The target is a flavin reductase-like domain-containing protein from Negativicutes, possibly a single domain of the full protein.

Target sequence: MNTKDFQPEIFKLFDDQWGILTAGDKGAFNSMTISWGMLGTLWCMPHKGKNVCAVFVNPARYTYGFMEKSDYYTVSFFDNKKYQKALGIMGSKSGRDMDKAKASGLTPKYLEHGVTYKEAEITFVIRKIYRHELQLGQMPADVIEGFYTKGRVPHTMYIGEIIETIR

Starting design, an 89-residue minibinder: SDKSPKELAKMLKDGKLAKAAAKAIIRQAYKMPPRNIRKAGEELGDYLKELGVSISKVVDLVLDNIDDKLNNRKVLAFIRYAAGQDSDV

A model of the two together, with the target as the first chain:
Amino acid sequence: MNTKDFQPEIFKLFDDQWGILTAGDKGAFNSMTISWGMLGTLWCMPHKGKNVCAVFVNPARYTYGFMEKSDYYTVSFFDNKKYQKALGIMGSKSGRDMDKAKASGLTPKYLEHGVTYKEAEITFVIRKIYRHELQLGQMPADVIEGFYTKGRVPHTMYIGEIIETIR
Amino acid sequence: SDKSPKELAKMLKDGKLAKAAAKAIIRQAYKMPPRNIRKAGEELGDYLKELGVSISKVVDLVLDNIDDKLNNRKVLAFIRYAAGQDSDV
């Protein structure tokens, strides 16, 4: 599928539909449900930019180590009514002590660059090109109060180039 | 009647009341405005941690009691917030 032919309701895609972020490979991978994300264009040269997907992972997450070590990650989207329980498991349970893929009932699909699930309606295969730890001093006070009290560490932002879009 | 996050956590700790608490979470999440779900979920999660109640077992119990023919988005959001930002997902 050509990435530019994917035309979602962009403000509902992450916030309402949610996605699954997966990092690692056939040997070891982990997935988590995500509801923050961005799609866009970055680093034109001169006119044709990279199609990018940005995601945000808290350093406290088990998935964080997989994101830090991996050159690639996937973001996949599902019929979220049909796969409600899977999204619940992936968003609420640890992969450290269990096989989340098995518990979720989703079937891993091993790619040249990463892991997705056969049940996904769309998968972005993404090459990581930038990371940045969000800084408290650059946030509005209401965001700090809502998300980053009690010693909570800010999320790390990952920006990656979408190298393949799979339907 | 609606239960507070503290009451729900105590019920979840009590095995005899755990299923009733899961059903209450589901019923209350359906009625809750989206902006209130995060606060209620996080408060529940804090009390569960204080009482030593496994969030994984609570997630299972809630998911076992949803009606999967309905839109359970608010219920799923509630348990994600109860698992919290520092959950090991």
């Amino acid at each position: 599928m050509n990435t530019k032919d994917f035309q979602p309701e962009i403000f509902k895609l992450f916030d309402d539909q949610w996605g699954i972020l997966t990092a690692g490979d056939k040997g070891a991978f982990n997935s988590m449900t995500i509801s923050w994300g961005m799609l866009g264009t970055l680093w034109c040269m001169p006119h044709k930019g990279k199609n990018v997907c940005a995601v945000f992972v808290n350093p406290a997450r088990y998935t964080y180590g997989f994101m830090e070590k991996s050159d690639y990650y996937t973001v996949s989207f599902f019929d979220n009514k049909k796969y409600q329980k899977a999204l619940g498991i992936m968003g609420s349970k640890s992969g450290r002590d269990m096989d989340k893929a098995k518990a979720s009932g989703l079937t891993p699909k091993y790619l040249e660059h990463g892991v997705t699930y056969k049940e996904a309606e769309i998968t972005f295969v993404i090459r990581k090109i930038y990371r940045h730890e969000l800084q408290l001093g650059q946030m509005p006070a209401d965001v700090i109060e809502g998300f980053y009290t009690k010693g909570r560490v800010p999320h790390t932002m990952y920006i990656g180039e979408i190298i393949e879009t799979i339907r | 009647s609606d239960k507070s996050p503290k009451e729900l956590a105590k019920m979840l700790k009590d095995g005899k009341l755990a299923k009733a608490a899961a059903k209450a979470i589901i019923r209350q999440a359906y009625k809750m405005p989206p902006r209130n779900i995060r606060k209620a979920g996080e408060e529940l999660g804090d009390y569960l941690k204080e009482l030593g109640v496994s969030i994984s077992k609570v997630v299972d119990l809630v998911l076992d009691n949803i009606d999967d023919k309905l839109n359970n988005r608010k219920v799923l959001a509630f348990i994600r917030y109860a698992a919290g930002q520092d959950s090991d997902v």

The target's site includes a helical stretch around Gln84 to Ser92, strand residues such as Ile34 and Phe56, and loop residues such as Trp18, Arg61 and Lys93. All structures and effects below come from comparing computed models, and none is measured. Each round makes one substitution in the binder and compares it with the current lead, the best design so far.

Problem 1. What is p.Val89Thr predicted to do to affinity for the target?

Solution. It leaves it about the same. Val89, the binder's last residue, rests against the target's Arg61, Gly91 and Ser92, while threonine makes no lasting contact. That packing apparently contributes little, and the starting design remains the current lead.

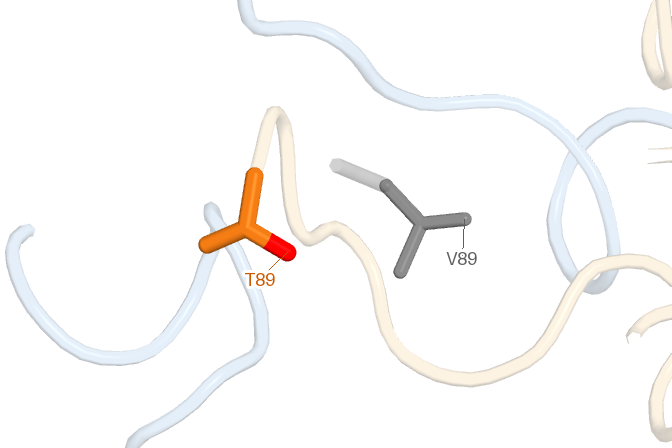
The binder's p.Val89Thr, with no target residue near enough to draw; close-ups show the old side chain in gray, the new in orange and target residues in blue. Here and below, any dashes link polar atoms that lie close in one sampled model; the text follows the consensus of the predictions, so the two can differ.

Problem 2. Is the p.Val59Glu variant predicted to be better, worse or tied?

Solution. Far worse. Val59, in binder helix 4, packs against the target's Ser92 and Lys93. With glutamate, the model cannot place the binder reliably. A nearby lysine might seem to invite an acid, but this spot probably covers the side chain too closely for a charge.

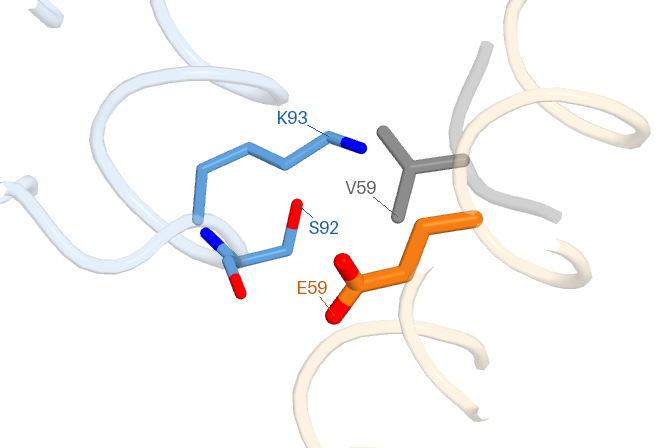
The binder's p.Val59Glu beside target Ser92 and Lys93.

Problem 3. Does p.Val89Gln strengthen predicted binding?

Solution. No, it stays about the same. Like threonine, glutamine gives up the valine's packing. Elsewhere, binder Asn72 and Arg80 gain hydrogen bonds to target Gln84 and Ser92, while binder Arg38 comes close to the like-charged target Arg152. The current lead keeps its valine.

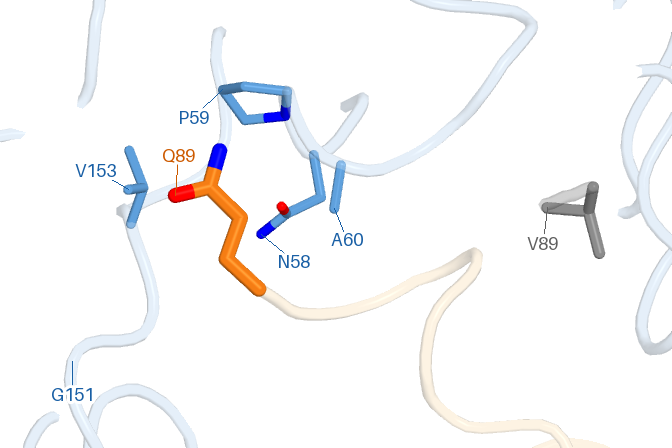
The binder's p.Val89Gln with target Asn58, Pro59, Ala60, Gly151 and Val153.

Problem 4. Might the p.Leu76Glu variant be expected to bind more poorly?

Solution. Yes, much poorer binding is expected. Leu76, in binder helix 5, lies against the target's Trp18 and Gln84, and the glutamate variant has no dependable docked arrangement. Leucine suits an aromatic surface, whereas a carboxylate would probably lose its water there with little in return.

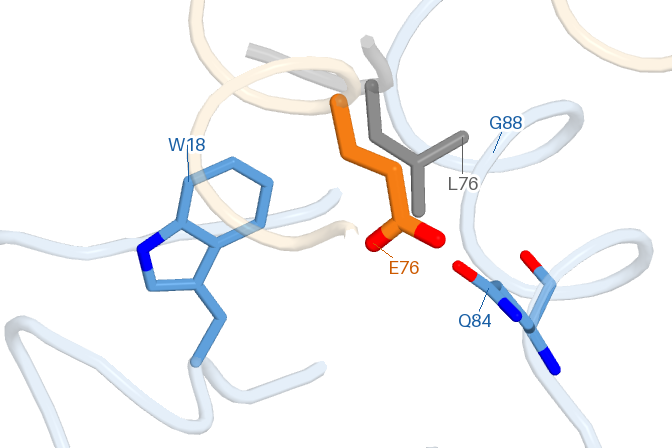
The binder's p.Leu76Glu with target Trp18, Gln84 and Gly88.

Problem 5. What does p.Asp86Ala do to modelled affinity?

Solution. It raises it, and the variant becomes the current lead. Neither residue at this position in the binder's tail holds a steady target contact. Elsewhere, binder Arg80 gains a backbone hydrogen bond to target Ser92, and binder Asp88 loses its bond to the backbone of target Tyr62. The contacts do not clearly explain the gain, though removing a charge may let the tail settle differently.

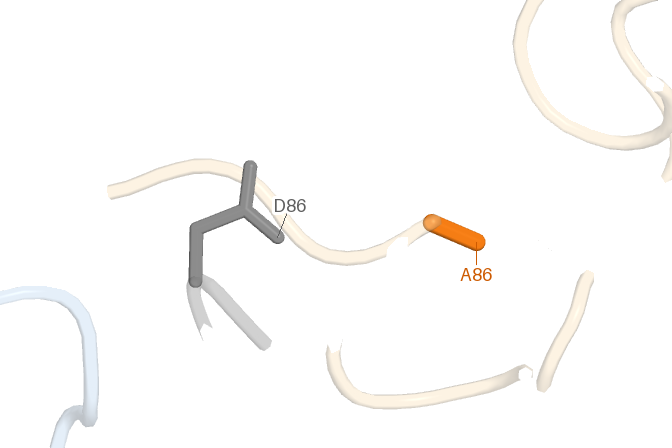
The binder's p.Asp86Ala, with no target residue near enough to draw.

Problem 6. Tag the predicted binding of p.Lys69Trp as better, worse or tied.

Solution. Far worse. Lys69, in the loop before binder helix 5, only grazes target Lys81. Tryptophan packs against the target's Gln84, Lys85, Gly88 and Ile89, but the whole binder shifts. Binder Arg38 leaves target Gly146 and Phe147 for Glu145, and binder Ser56 loses its hydrogen bond to target Lys93. The bulky ring seems to win its contacts at the expense of the overall fit.

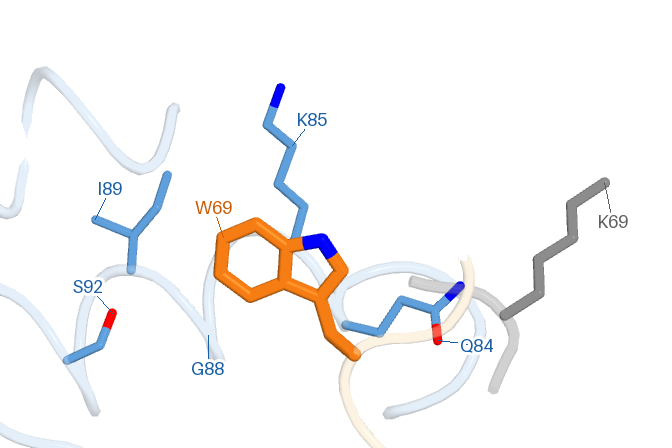
The binder's p.Lys69Trp with target Gln84, Lys85, Gly88, Ile89 and Ser92.

Problem 7. Does p.Arg80Ile strengthen computed binding?

Solution. Yes, and this variant becomes the current lead. Arg80, in binder helix 5, packs on the target's Trp18 and Gly91 and hydrogen-bonds to its Ser35 and Ser92. Isoleucine keeps the packing and drops the bonds. A compact nonpolar group probably suits this surface better than a long charged one, whose bonds may not repay the cost of shedding water.

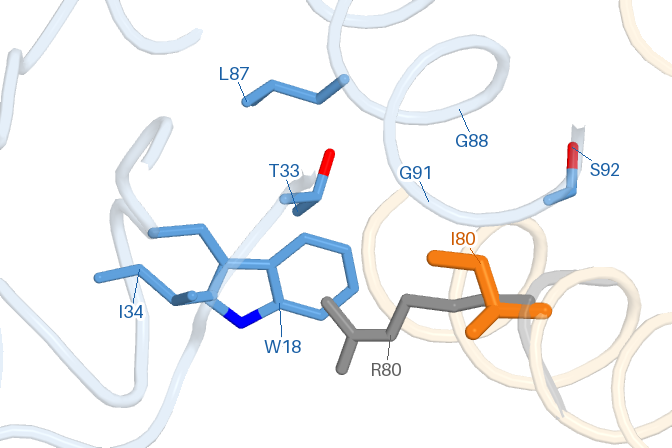
The binder's p.Arg80Ile among target Trp18, Thr33, Ile34, Leu87, Gly88, Gly91 and Ser92.

Problem 8. Might p.Ile79Ser be expected to weaken binding?

Solution. Yes, poorer binding is expected. At this position in binder helix 5, both residues only brush target Ser92, so the contacts offer no explanation. Isoleucine may instead support the binder's own packing, which a small polar residue would do less well.

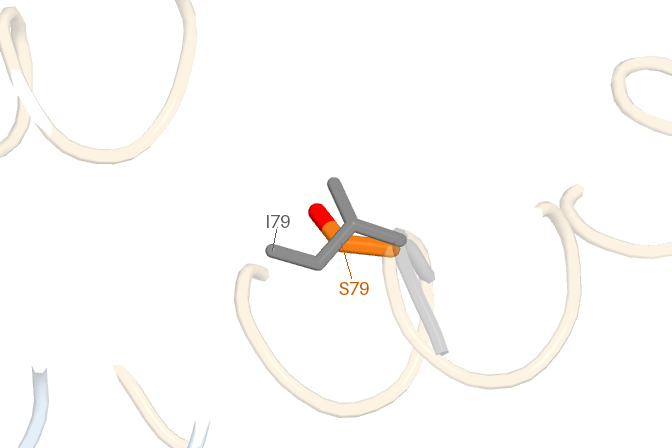
The binder's p.Ile79Ser, with no target residue near enough to draw.

Problem 9. What is p.Leu76Arg predicted to do to affinity?

Solution. It reduces it sharply. Arginine keeps leucine's contacts with target Trp18 and Gln84, reaches Leu87 and adds a hydrogen bond to Gln84. However, the binder moves, losing the salt bridge from its Asp46 to target Lys150 and the packing of its Ile66 on target Lys85. With both charges faring badly, position 76 appears to need a nonpolar residue of about leucine's size.

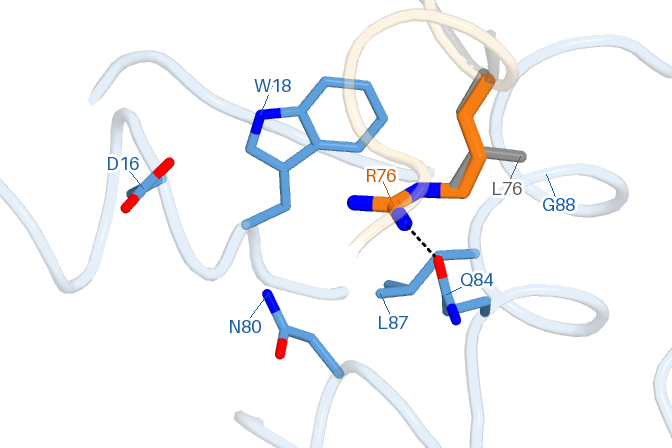
The binder's p.Leu76Arg with target Asp16, Trp18, Asn80, Gln84, Leu87 and Gly88.

Problem 10. Is p.Ser56Tyr modelled as better, worse or tied?

Solution. Tied, so the current lead is unchanged. Ser56, in binder helix 4, hydrogen-bonds to target Lys93. Tyrosine instead packs on the target's Lys93, Asp97 and Met98 and bonds to Asp97 and the backbone of Ser94. There is evidently room for a ring, but the added contacts bring no clear advantage.

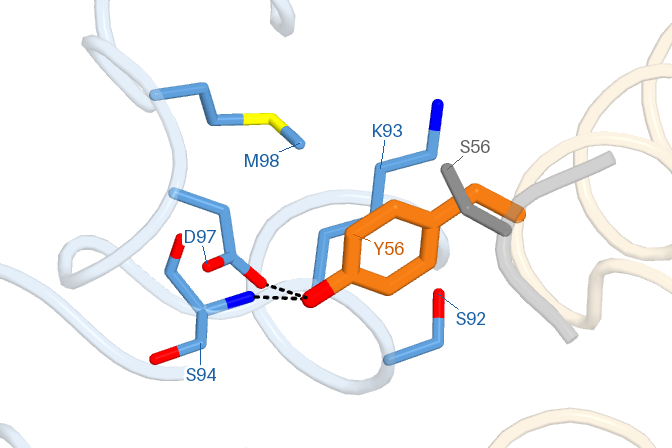
The binder's p.Ser56Tyr with target Ser92, Lys93, Ser94, Asp97 and Met98.

Problem 11. Does p.Val59Asn strengthen predicted binding?

Solution. No, it gets much weaker. Asparagine trades valine's packing on target Ser92 and Lys93 for a hydrogen bond to Ser92, and binder Leu63 loses touch with target Ile89. Taken with the glutamate result, this suggests that polarity is unwelcome here even without a charge.

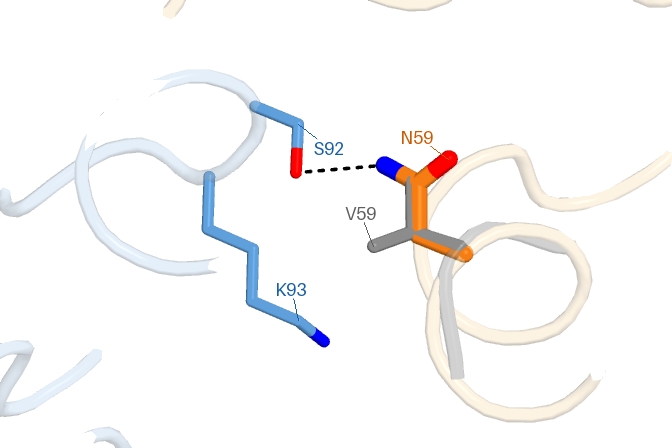
The binder's p.Val59Asn beside target Ser92 and Lys93.

Problem 12. Might the p.Ile79Lys variant be expected to bind more poorly?

Solution. Yes, far more poorly. Isoleucine has only a glancing contact with target Ser92, yet lysine leaves the binder's placement uncertain. As with serine, the likely cause is the loss of nonpolar support for helix 5, perhaps aggravated here by a confined charge.

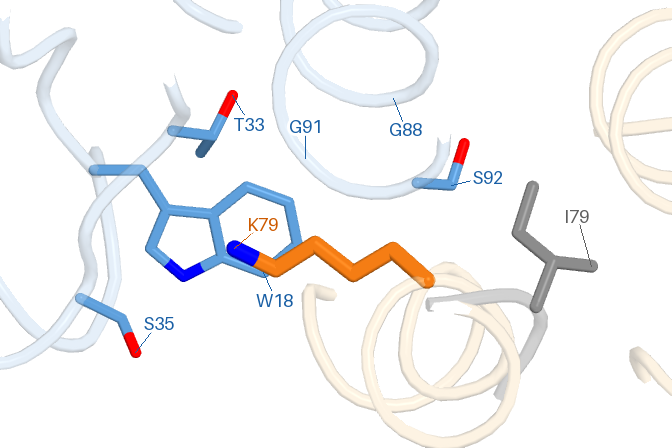
The binder's p.Ile79Lys with target Trp18, Thr33, Ser35, Gly88, Gly91 and Ser92.

Problem 13. What does p.Asp88Ser do to computed affinity?

Solution. It raises it, giving a new current lead. Asp88, in the binder's tail, only skims target Ser94 and Arg96. Serine lies elsewhere, packing on the target's Ile34 and Trp36, pairing backbone to backbone with its Ser35 and Trp36, and hydrogen-bonding to the backbone of its Phe56.

The rest of the tail also engages: binder Ala86 meets target Asn58, Ser87 bonds to target His155, and Val89 reaches target Trp18. Some contacts go, including binder Arg38's bond to target Gly146. A small, neutral residue probably lets the tail lie along the target's strands where aspartate could not.

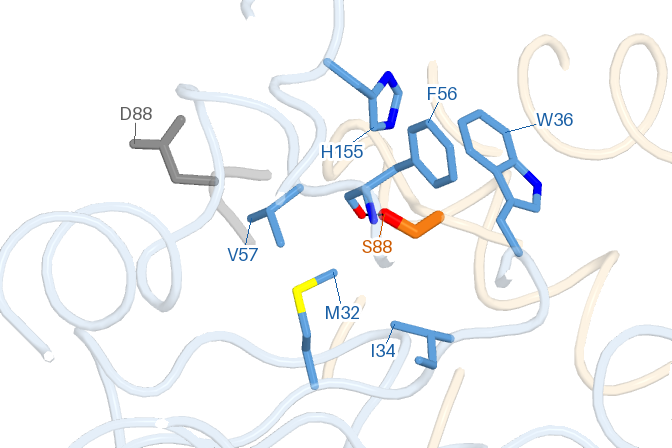
The binder's p.Asp88Ser with target Met32, Ile34, Trp36, Phe56, Val57 and His155.

Problem 14. Tag the predicted binding of p.Val59Ala as better, worse or tied.

Solution. Tied, and valine stays. Alanine gives up the packing on target Lys93 and only just reaches Ser92. Since glutamate and asparagine cost so much in earlier leads, avoiding a polar group seems to matter more here than filling the space.

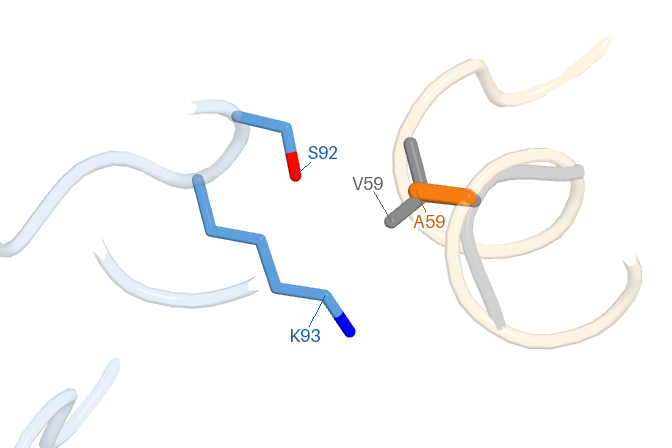
The binder's p.Val59Ala beside target Ser92 and Lys93.

Problem 15. Does p.Arg73Val strengthen modelled binding?

Solution. No, it becomes far weaker. Arg73, in binder helix 5, packs on target Trp18 and hydrogen-bonds to the target's Gln84 and the backbone of its Asp16, Gln17 and Asn80. Valine retains only the packing, and the tail loses its contacts with target Asn58 and His155. Unlike the arginine at binder position 80, this one seems well repaid by the hydrogen-bond acceptors around it.

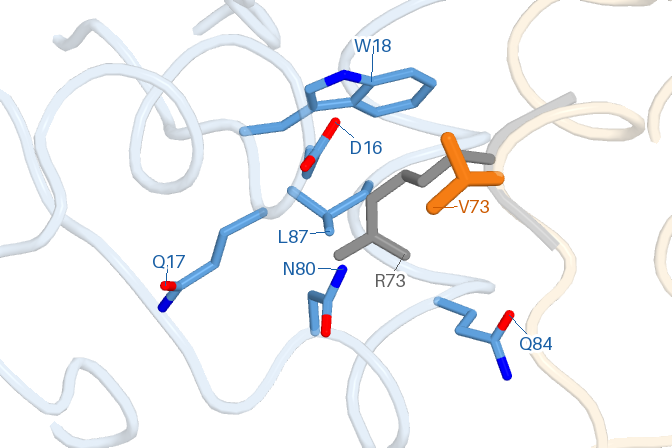
The binder's p.Arg73Val with target Asp16, Gln17, Trp18, Asn80, Gln84 and Leu87.

Problem 16. Might p.Leu70Glu be expected to weaken binding?

Solution. Yes, much poorer binding is expected. Either residue in this binder loop makes a backbone hydrogen bond to target Gln84, so the direct contact does not explain the loss. Binder Arg73 does lose its bond to Gln84, and Ala86 leaves target Asn58. Leucine may hold the loop in a shape that positions helix 5.

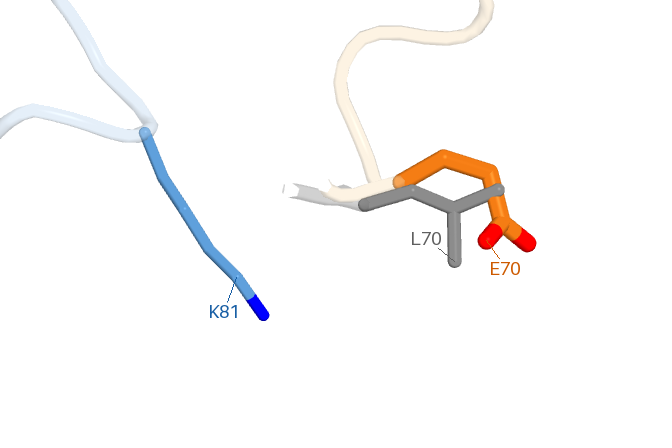
The binder's p.Leu70Glu near target Lys81.

Problem 17. What is p.Ser87Ala predicted to do to affinity?

Solution. It reduces it. The backbone of Ser87, in the binder's tail, hydrogen-bonds to target His155, whereas alanine has no persistent contact. Binder Lys69 and Arg73 also lose bonds to target Lys81 and Gln17, respectively. Alanine has the same backbone groups, so serine probably helps indirectly, by favoring the tail's bound shape.

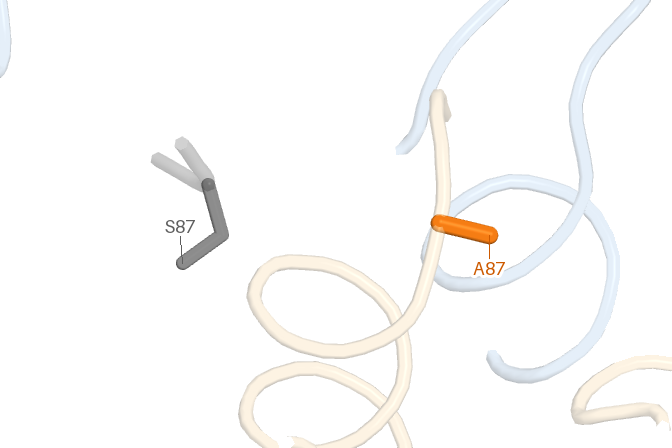
The binder's p.Ser87Ala, with no target residue near enough to draw.

The best design overall is the lead from round 13, carrying p.Asp86Ala + p.Arg80Ile + p.Asp88Ser. It is predicted to bind far better than the starting design, and its interface is modelled with confidence.

Final sequence: SDKSPKELAKMLKDGKLAKAAAKAIIRQAYKMPPRNIRKAGEELGDYLKELGVSISKVVDLVLDNIDDKLNNRKVLAFIIYAAGQASSV

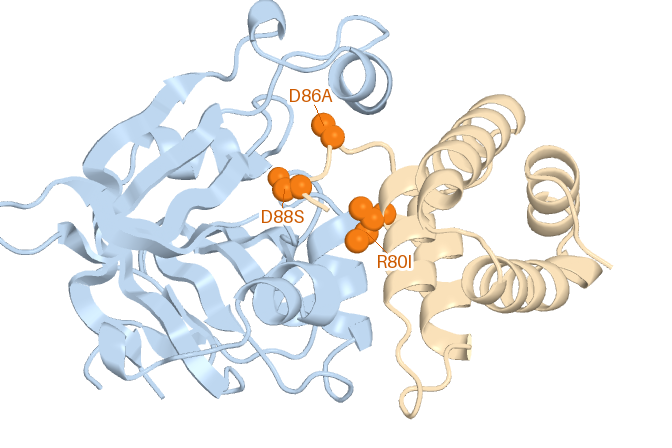
The final complex, with the target in pale blue, the binder in pale orange and the side chains that differ from the start as orange spheres.

For this target, the predictions favor nonpolar side chains around its Trp18, supplied by binder Leu76, Ala77 and Ile80, alongside an arginine at position 73 that bonds to the surrounding backbone and Gln84. Facing target Ser92 and Lys93, binder position 59 does best with a small nonpolar residue such as valine or alanine. Binder Ile79 and Leu70 are worth keeping, although their side chains make little target contact. In the tail, the models favor small, uncharged residues: alanine at 86 and serines at 87 and 88, with the last lying along target Ile34 to Trp36.

The predictions argue against charges at binder positions 59, 76 and 79, asparagine at 59, serine at 79, glutamate at 70, a bulky ring at 69 and the loss of arginine at 73. Position 56 accepts serine or tyrosine, and position 89 tolerates polar residues, though it is tested only before the tail moves. Added contacts alone are a poor guide, especially when they push the binder out of its established fit.